Designing a nanobody against a Mesorhizobium DUF6074 family protein

The starting nanobody covers a largely helical surface of its target, a DUF6074 family protein from an unclassified Mesorhizobium. Tyrosine, methionine and valine side chains form a nonpolar patch there, bordered by arginine and glutamate. All structures and binding outcomes described here come from computation, and none has been measured.

Target sequence: MCIPLYRQRRIVSVVAEALSSKDGEHANRFLRQTARNLLRQLVASGVAVETAEEEVRMLLYVVLGEMQRNSVGGRK

Starting binder: EVQLVESGGGLVQPGRSLTLSCAASGFPVSERIMGWYRQAPGKQRELVAAINGRATYYADSVKGRFTISRDNAKNSIYLQMNSLRPEDTALYYCAAQRENGLGNYWGQGTQVTVSS

Folding the sequences together gives this model.
């Protein structure tokens, strides 16, 4: 089954949770490394580079949106 | 100069449909992640749907009811909202991801009110 990564709720949540525990520069390094790793995996699995880039960018966009919602409510 | 202009909001009864439109200028919509966000009073703004190339995303609360689409010739994006519920009541914003990937440009918002 080839479901895009950004539609896989578990992946979005895991990445968002990992980011919420990191400060600015650690978070930026984690995002860059995650993007590179996922792009490599998608291309290795046969996804065209342009499609893989779109998918990875969408995943990060969704993850960052998830973190913004969680961080404002994180007082609990 | 980036501008985003939303339209199509209104007052509708539960179960009805609305289509929101966002006309963009200053950049081609095909070149950026575009999204619809909403904010209800007293709540945080939340991502509802996004489009990037062929990729689309929907929040769980709207999957199966809302559809984002893009018309490159009109440089516009749309949100088709079916089976509307009172909890969909919010100010809906069009968004375009900024060039550096850190944040969005925002429209002024269009109000959607779902009430009996």
């Amino acid at each position: 089954m080839c479901i895009p990564l950004y539609r896989q709720r578990r992946i979005v949540s895991v990445v968002a949770e990992a980011l919420s525990s990191k400060d600015g520069e650690h978070a930026n390094r984690f995002l860059r490394q995650t993007a590179r790793n996922l792009l490599r995996q998608l291309v290795a699995s046969g996804v065209a580079v342009e499609t893989a880039e779109e998918e990875v960018r969408m995943l990060l966009y969704v993850v960052l949106g998830e973190m913004q919602r969680n961080s404002v409510g994180g007082r609990k | 100069e980036v501008q985003l202009v939303e339209s199509g909001g209104g007052l509708v009864q539960p179960g009805r449909s609305l289509t929101l439109s966002c006309a963009a200028s200053g950049f081609p919509v095909s070149e950026r992640i575009m999204g619809w966000y909403r904010q209800a009073p007293g709540k945080q703004r939340e991502l509802v749907a996004a489009i990037n190339g062929r990729a689309t995303y929907y929040a769980d609360s709207v999957k199966g009811r809302f559809t984002i689409s893009r018309d490159n010739a009109k440089n516009s994006i749309y949100l088709q909202m079916n089976s509307l519920r009172p909890e969909d009541t919010a100010l809906y914003y069009c968004a375009a991801q900024r060039e550096n990937g850190l944040g969005n440009y925002w429209g002024q918002g269009t109000q959607v009110t779902v009430s009996s």

Residues are numbered sequentially along each chain, without an antibody numbering scheme. Each variant is made from the parent sequence, meaning the best design so far, and compared with it.

Variant 1. Binder Ile33 in CDR1 rests against target Arg57 and Tyr61, while Gly53 in CDR2 only grazes target Glu54. What do Ile33→Val and Gly53→Asn do? Result: a predicted gain, and both replacements are kept. Val33 retains the old contacts and adds target Met58, and Asn53 hydrogen-bonds to Glu54. A closer nonpolar fit or the new polar contact could be responsible.

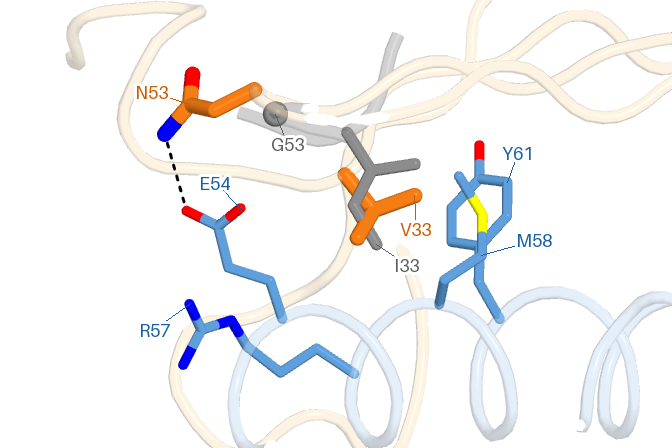
Ile33→Val and Gly53→Asn beside target Glu54, Arg57, Met58 and Tyr61, with old side chains gray, new ones orange and target residues blue. Here and below, any dashes link polar atoms that lie close in one sampled model; the discussion ignores those that don't recur across predictions.

Variant 2. In CDR2, binder Ile51 scarcely reaches target Met58, and Tyr57 lies against target Tyr6 and Val62. How does Ile51→Tyr with Tyr57→Val fare? Result: a large predicted loss, so the parent sequence stays. The binder can no longer be placed reliably, leaving no contacts to interpret. Valine may be too short for the patch, or the bulk of Tyr51 may disturb the loop.

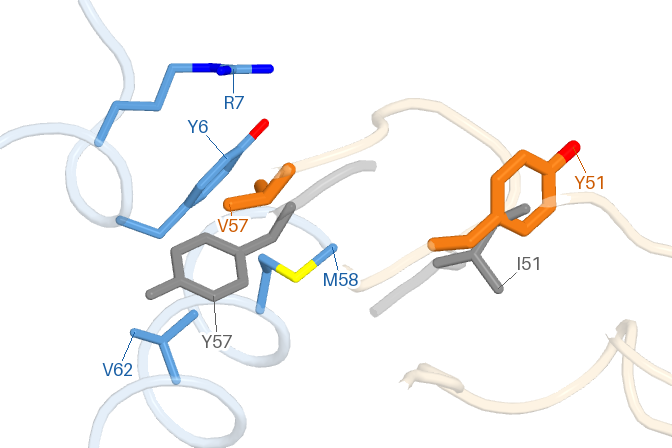
Ile51→Tyr and Tyr57→Val near target Tyr6, Arg7, Met58 and Val62.

Variant 3. Binder Asn52 in CDR2 hydrogen-bonds to the backbone of target Glu54 and touches Met58; Gly103 in CDR3 brushes target Leu64. What follows from Asn52→Tyr and Gly103→Asn? Result: the pair is predicted to strengthen binding and is carried forward. Tyr52 lies along target Glu54 and Arg57 and hydrogen-bonds to the arginine, while Asn103 remains peripheral. Tyrosine plausibly suits long charged side chains, offering both a flat ring and a hydroxyl, though its contribution is not isolated.

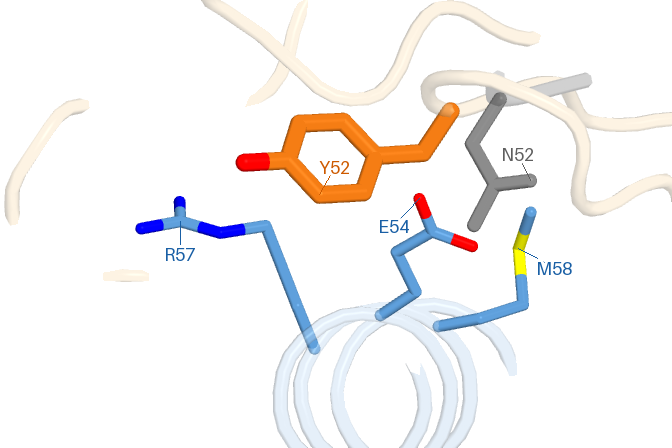
Asn52→Tyr beside target Glu54, Arg57 and Met58.

Variant 4. Binder Ala50 in CDR2 sits on target Met58 and Tyr61, and Leu102 in CDR3 on target Asn28 and Leu31. What happens with Ala50→Val and Leu102→Glu? Result: this variant is expected to be a much weaker binder and is dropped. Val50 keeps the same partners, but binder Leu47 loses target Tyr61 and Gly65. Glu102 hydrogen-bonds to Asn28 and leaves Leu31. Crowding at the center and a charge beside nonpolar surface are both possible causes.

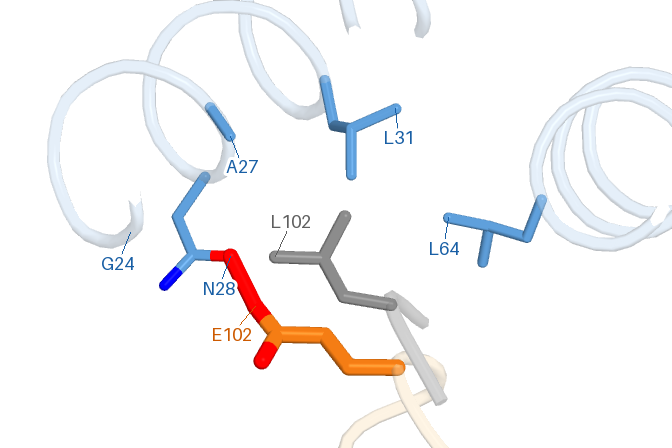
Leu102→Glu among target Ala27, Asn28, Leu31 and Leu64.

Variant 5. Binder Tyr52 engages target Glu54 and Arg57, and Ala55, also in CDR2, touches target Tyr6. How do Tyr52→Asn and Ala55→Val compare? Result: they are predicted to impair binding, and neither is kept. Asn52 hydrogen-bonds to Glu54 but gives up Arg57, while Val55 touches target Tyr6 and Met58. The added contacts may not make up for removing the ring from the arginine.

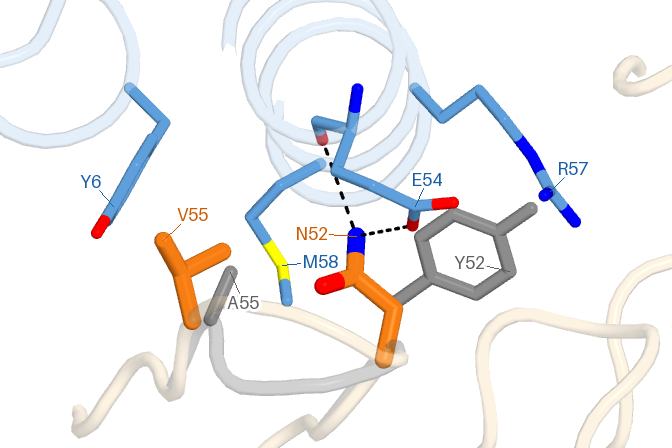
Tyr52→Asn and Ala55→Val with target Tyr6, Glu54, Arg57 and Met58.

Variant 6. Binder Gln97 and Asn104 in CDR3 both touch target Tyr61, and Asn104 hydrogen-bonds to it. What is the effect of Gln97→Phe and Asn104→Tyr? Result: the variant is inferior by the score and is set aside. Phe97 meets target Leu60, Tyr61 and Leu64, and Tyr104 extends along that helix to Gln68, bonding to its backbone. These broader contacts do not explain the loss, although binder Tyr37 does lose its hydrogen bond to Tyr61.

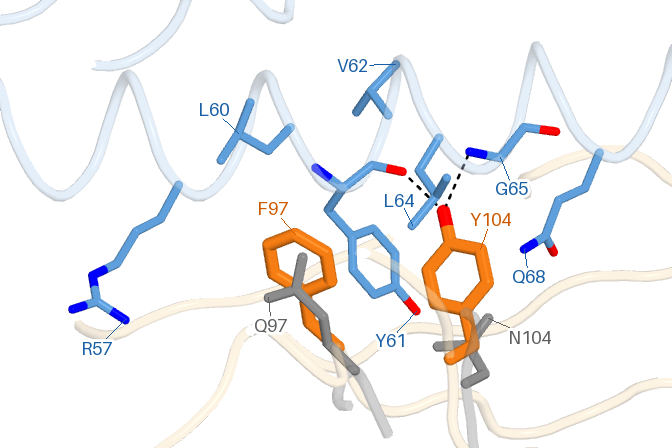
Gln97→Phe and Asn104→Tyr along target Leu60, Tyr61, Leu64, Gly65 and Gln68.

Variant 7. Binder Leu102 leans on target Asn28 and Leu31. What does Leu102→Val do alone? Result: a predicted loss, so leucine stays. Valine touches the same residues, while binder Tyr37 loses its hydrogen bond to target Tyr61. With CDR3 in its present arrangement, the shorter side chain may fill the space less well.

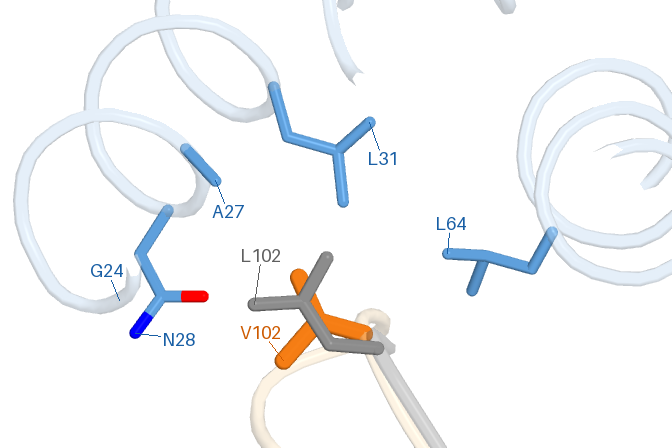
Leu102→Val near target Ala27, Asn28, Leu31 and Leu64.

Variant 8. Binder Ala55 touches target Tyr6, and Asn104 both contacts and hydrogen-bonds to target Tyr61. Where do Ala55→Val and Asn104→Leu lead? Result: predicted binding is about the same, and the parent sequence stands. Val55 shifts to target Glu54 and Met58, and Leu104 lies against target Tyr61 and Leu64. Added nonpolar contact may roughly offset the lost hydrogen bonding.

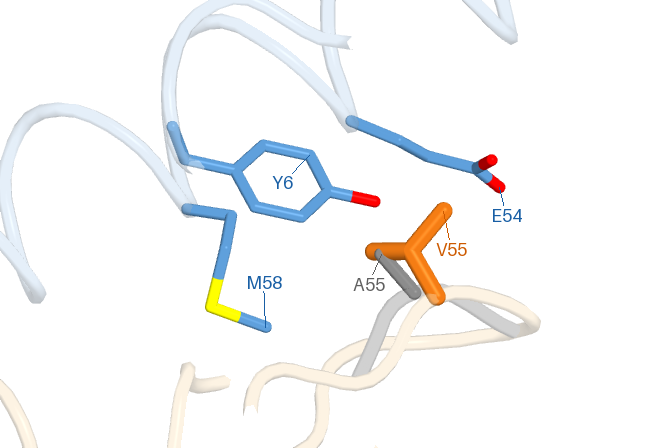
Ala55→Val with target Tyr6, Glu54 and Met58.

Variant 9. In CDR3, binder Asn100 has no consistent partner, and Gly101 just skims target Leu64. What comes of Asn100→Tyr and Gly101→Ser? Result: the pair is predicted to improve binding and joins the parent sequence. Tyr100 settles against target Arg32, Ala35 and Leu60, while Ser101 makes only glancing contacts. The ring probably helps by spanning neighboring helices, although serine could also contribute by restricting the loop's flexibility.

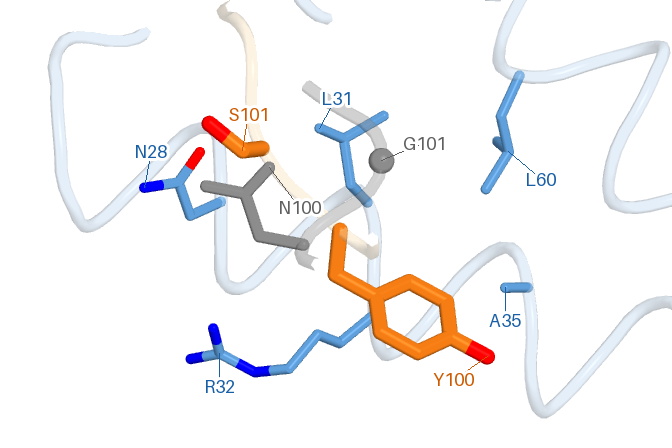
Asn100→Tyr and Gly101→Ser near target Arg32, Ala35 and Leu60, with the old binder laid onto the new pose.

Variant 10. Binder Ala55 now has only faint contact with target Tyr6, Glu54 and Met58. What does Ala55→Val do by itself? Result: no appreciable change is predicted, and alanine is retained. Valine's contact with those residues is just as faint, which suggests room for a slightly larger side chain but little to gain from it.

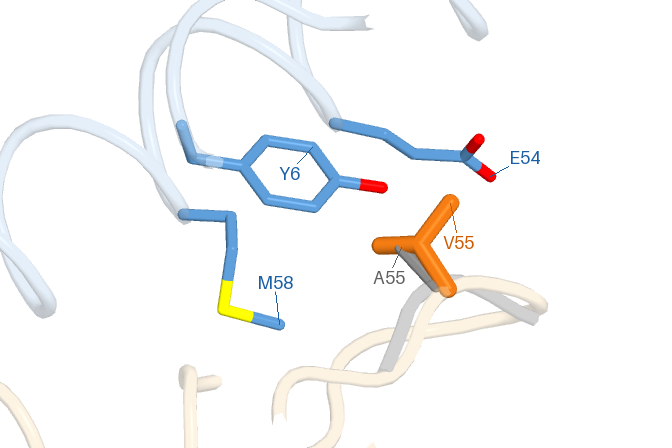
Ala55→Val beside target Tyr6, Glu54 and Met58.

Variant 11. Binder Leu102 now contacts target Leu19, Ala27, Leu31, Leu64 and Met67, and its backbone hydrogen-bonds to Asn28. How does Leu102→Val fare here? Result: the variant is expected to be a stronger binder and becomes the parent sequence. Val102 keeps Leu19, Ala27 and the backbone bond, while framework Gln44 gains a hydrogen bond to the backbone of target Ser71. The same replacement gives a predicted loss in variant 7, so Tyr100 and Ser101 have probably reseated the loop where a compact side chain fits better.

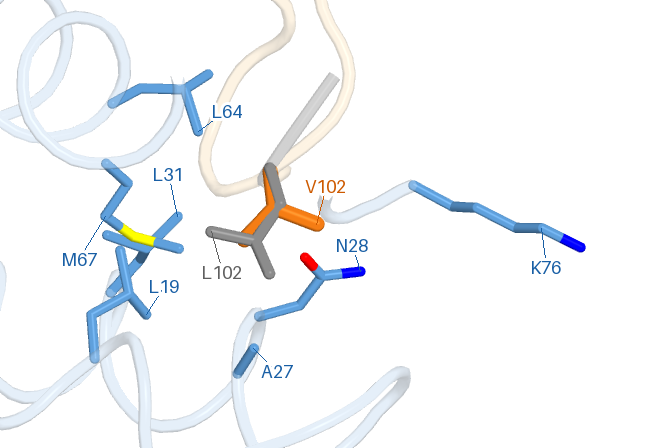
Leu102→Val among target Leu19, Ala27, Asn28, Leu31, Leu64 and Met67.

Variant 12. Binder Asn53 now only brushes target Glu54, and Tyr100 covers target Arg32, Ala35 and Leu60. What do Asn53→Gln and Tyr100→Gln bring? Result: they are predicted to weaken binding greatly and are discarded. Gln53 rests on Glu54, but Gln100 finds no lasting partner, and hydrogen bonds to target Tyr61 and Gly65 disappear elsewhere. Losing the ring may unsettle the wider interface, though Gln53 could share the blame.

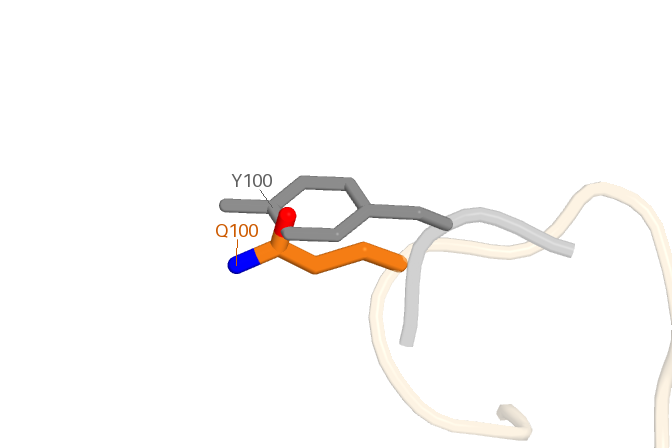
Tyr100→Gln, with the old binder laid onto the new pose and no target residue near enough to draw.

Variant 13. Binder Tyr100 occupies that same patch, and Asn103 lies against target Lys76. What happens with Tyr100→Asp and Asn103→Ser? Result: a predicted loss leaves the parent sequence in place. Asp100 touches only target Arg32, and Ser103 trades Lys76 for a light touch on target Leu64. A negative charge near the arginine seems a poor substitute for covering Ala35 and Leu60, and the lost lysine contact may matter too.

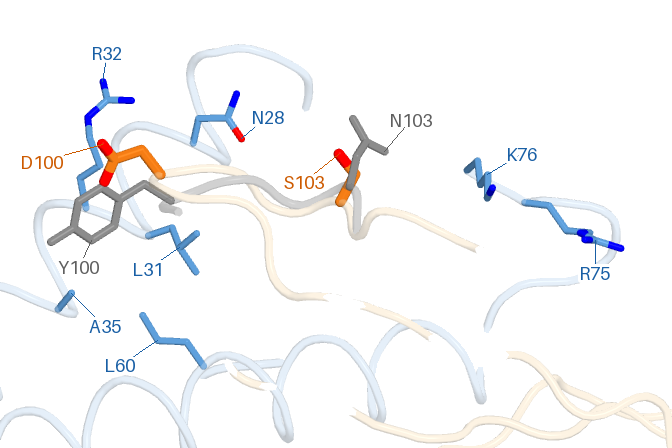
Tyr100→Asp and Asn103→Ser with target Arg32, Ala35, Leu60 and Lys76.

Variant 14. Binder Ala55 now rests on target Glu54 and Met58, and Asn103 on target Lys76. How do Ala55→Tyr and Asn103→Asp perform? Result: the pair is predicted to impair binding and is not kept. Tyr55 adds target Tyr6 and a hydrogen bond to Glu54, but Asp103 leaves Lys76 despite their opposite charges. Binder Ala50 also loses Met58, and Tyr52 its bond to target Arg57, so the new ring may displace its neighbors.

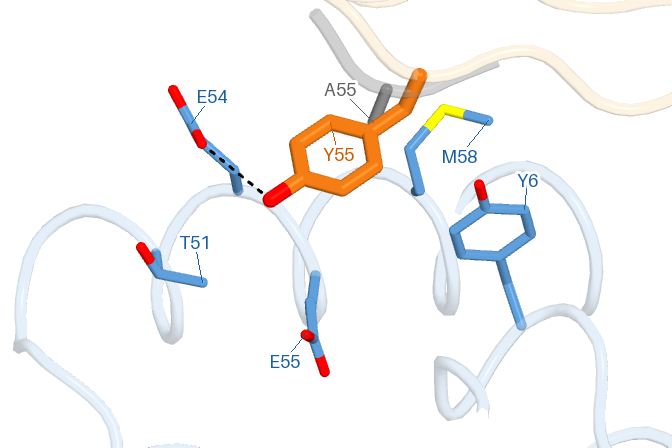
Ala55→Tyr near target Tyr6, Glu54 and Met58.

Variant 15. Binder Tyr57 meets target Tyr6 and Val62, while Tyr100 meets target Arg32, Ala35 and Leu60. What follows from Tyr57→Met and Tyr100→Asp? Result: this variant is expected to be a weaker binder, so both tyrosines stay. Met57 preserves its predecessor's partners, whereas Asp100 again reaches only Arg32. The parallel with variant 13 points to lost nonpolar contact at position 100, without clearing the methionine.

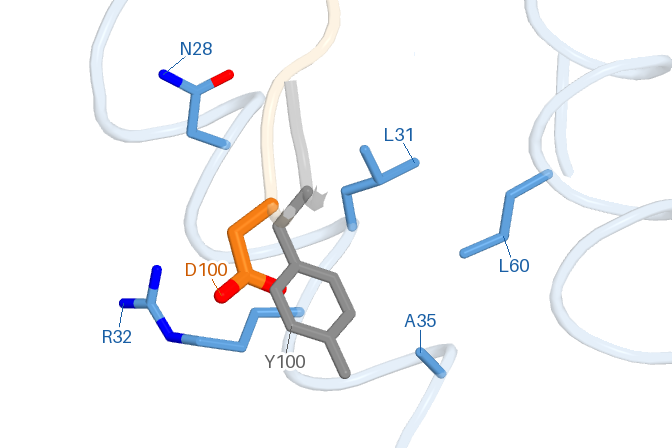
Tyr100→Asp beside target Arg32, Ala35 and Leu60.

Variant 16. Binder Tyr57 lies on target Tyr6 and Val62; Gln97 touches target Tyr61 and hydrogen-bonds to the backbone of target Arg57. What is the effect of Tyr57→Phe and Gln97→Ile? Result: a large predicted loss, and the parent sequence is unchanged. Phe57 keeps the same partners, and Ile97 contacts target Leu60, Tyr61 and Leu64 but cannot make glutamine's hydrogen bond. Together with variant 6, this suggests that position 97 prefers its amide to nonpolar bulk, though the missing hydroxyl at binder position 57 may also count.

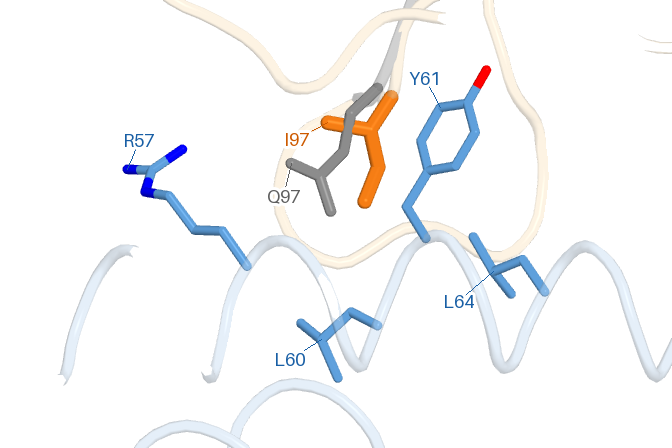
Gln97→Ile among target Arg57, Leu60, Tyr61 and Leu64.

Variant 17. Binder Met34 in CDR1 hardly contacts target Tyr61; Val102 touches target Leu19 and Ala27 and bonds through its backbone to Asn28. What do Met34→Phe and Val102→Leu do? Result: the variant is far inferior by the score and is dropped. Phe34 stays marginal, while Leu102 reaches target Ala27, Leu31, Leu64 and Met67 but loses Leu19 and the Asn28 bond. Undoing variant 11 probably explains part of the loss. Position 34 usually faces a nanobody's core, where phenylalanine could add strain.

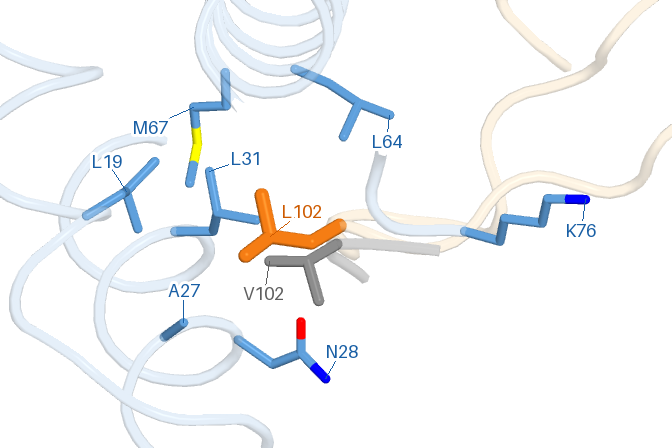
Val102→Leu with target Leu19, Ala27, Asn28, Leu31, Leu64 and Met67.

Variant 18. The backbone of binder Arg54 in CDR2 hydrogen-bonds to target Glu54, and Tyr100 rests on target Arg32, Ala35 and Leu60. How do Arg54→Gln and Tyr100→Asn fare? Result: they are predicted to weaken binding, and neither is adopted. Gln54 only grazes Glu54, and Asn100 retains just Arg32. Another small polar residue thus fails to cover the tyrosine's patch, a likely cost alongside the lost backbone bond.

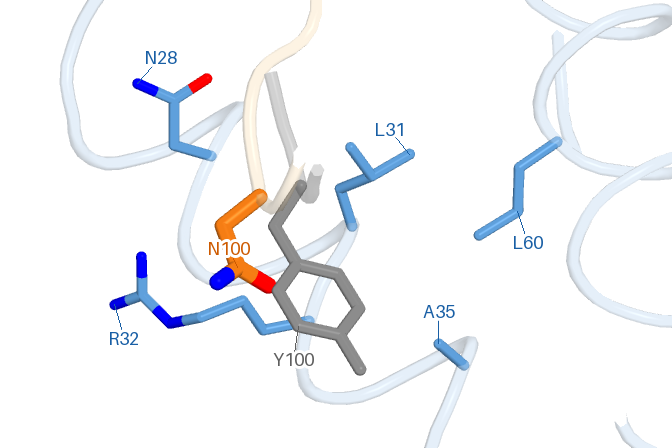
Tyr100→Asn near target Arg32, Ala35 and Leu60.

Variant 19. Binder Tyr52 contacts target Glu54, Arg57 and Met58 and hydrogen-bonds to the arginine; Gln97 bonds to that arginine's backbone and touches target Tyr61. What comes of Tyr52→Asp and Gln97→Ser? Result: a predicted loss, so the parent sequence stands. Asp52 forms a salt bridge with Arg57 but keeps close packing only with Glu54, and Ser97 touches Tyr61 without making the backbone bond. The charge pair apparently cannot repay what the shorter side chains give up.

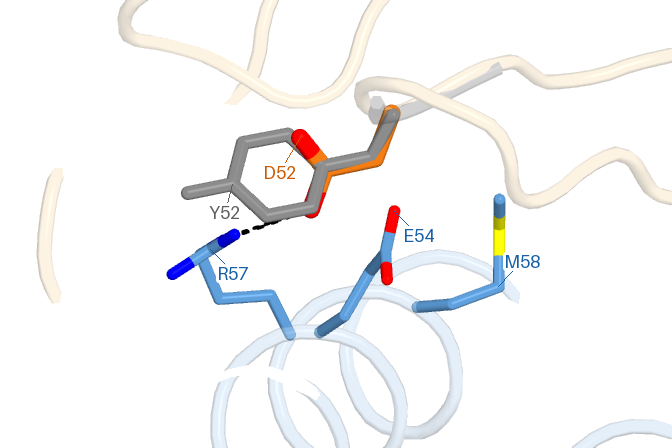
Tyr52→Asp beside target Glu54, Arg57 and Met58.

The best design overall is variant 11, which is expected to be a much stronger binder than the starting nanobody. It carries Ile33→Val, Asn52→Tyr, Gly53→Asn, Asn100→Tyr, Gly101→Ser, Leu102→Val and Gly103→Asn, and its interface is predicted with confidence.

Final binder: EVQLVESGGGLVQPGRSLTLSCAASGFPVSERVMGWYRQAPGKQRELVAAIYNRATYYADSVKGRFTISRDNAKNSIYLQMNSLRPEDTALYYCAAQREYSVNNYWGQGTQVTVSS

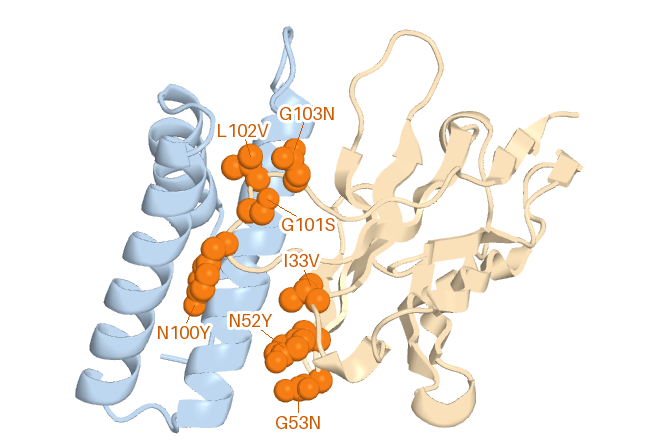
The whole final complex, with the target pale blue, the binder pale orange and side chains that differ from the start as orange spheres.

The predictions favor a binder that surrounds target Tyr61 and its neighbors with compact Val33 and Ala50, framework Tyr37 and Leu47, and backbone hydrogen bonds from Gly35 and Ala95. Near target Arg57, they favor tyrosine at binder position 52 and glutamine at 97, long and polar enough to bond to the helix backbone, with binder Glu99 adding a salt bridge. Binder Tyr57 covers target Tyr6 and Val62. In CDR3, they favor tyrosine at 100 across target Arg32, Ala35 and Leu60 and, once Tyr100 and Ser101 are present, valine at 102 against target Leu19 and Ala27. Binder position 55 accepts alanine or valine about equally.

The predictions disfavor smaller polar or acidic residues in place of binder Tyr52 or Tyr100, nonpolar bulk at 97, glutamate at 102, valine at 57, and larger side chains at 34, 50 and 51 or a ring at 55. These cautions come from paired replacements, so each is tentative. On this surface, extra contacts or a new salt bridge do not reliably bring a predicted gain, and the preferred side chain can change when its loop neighbors do.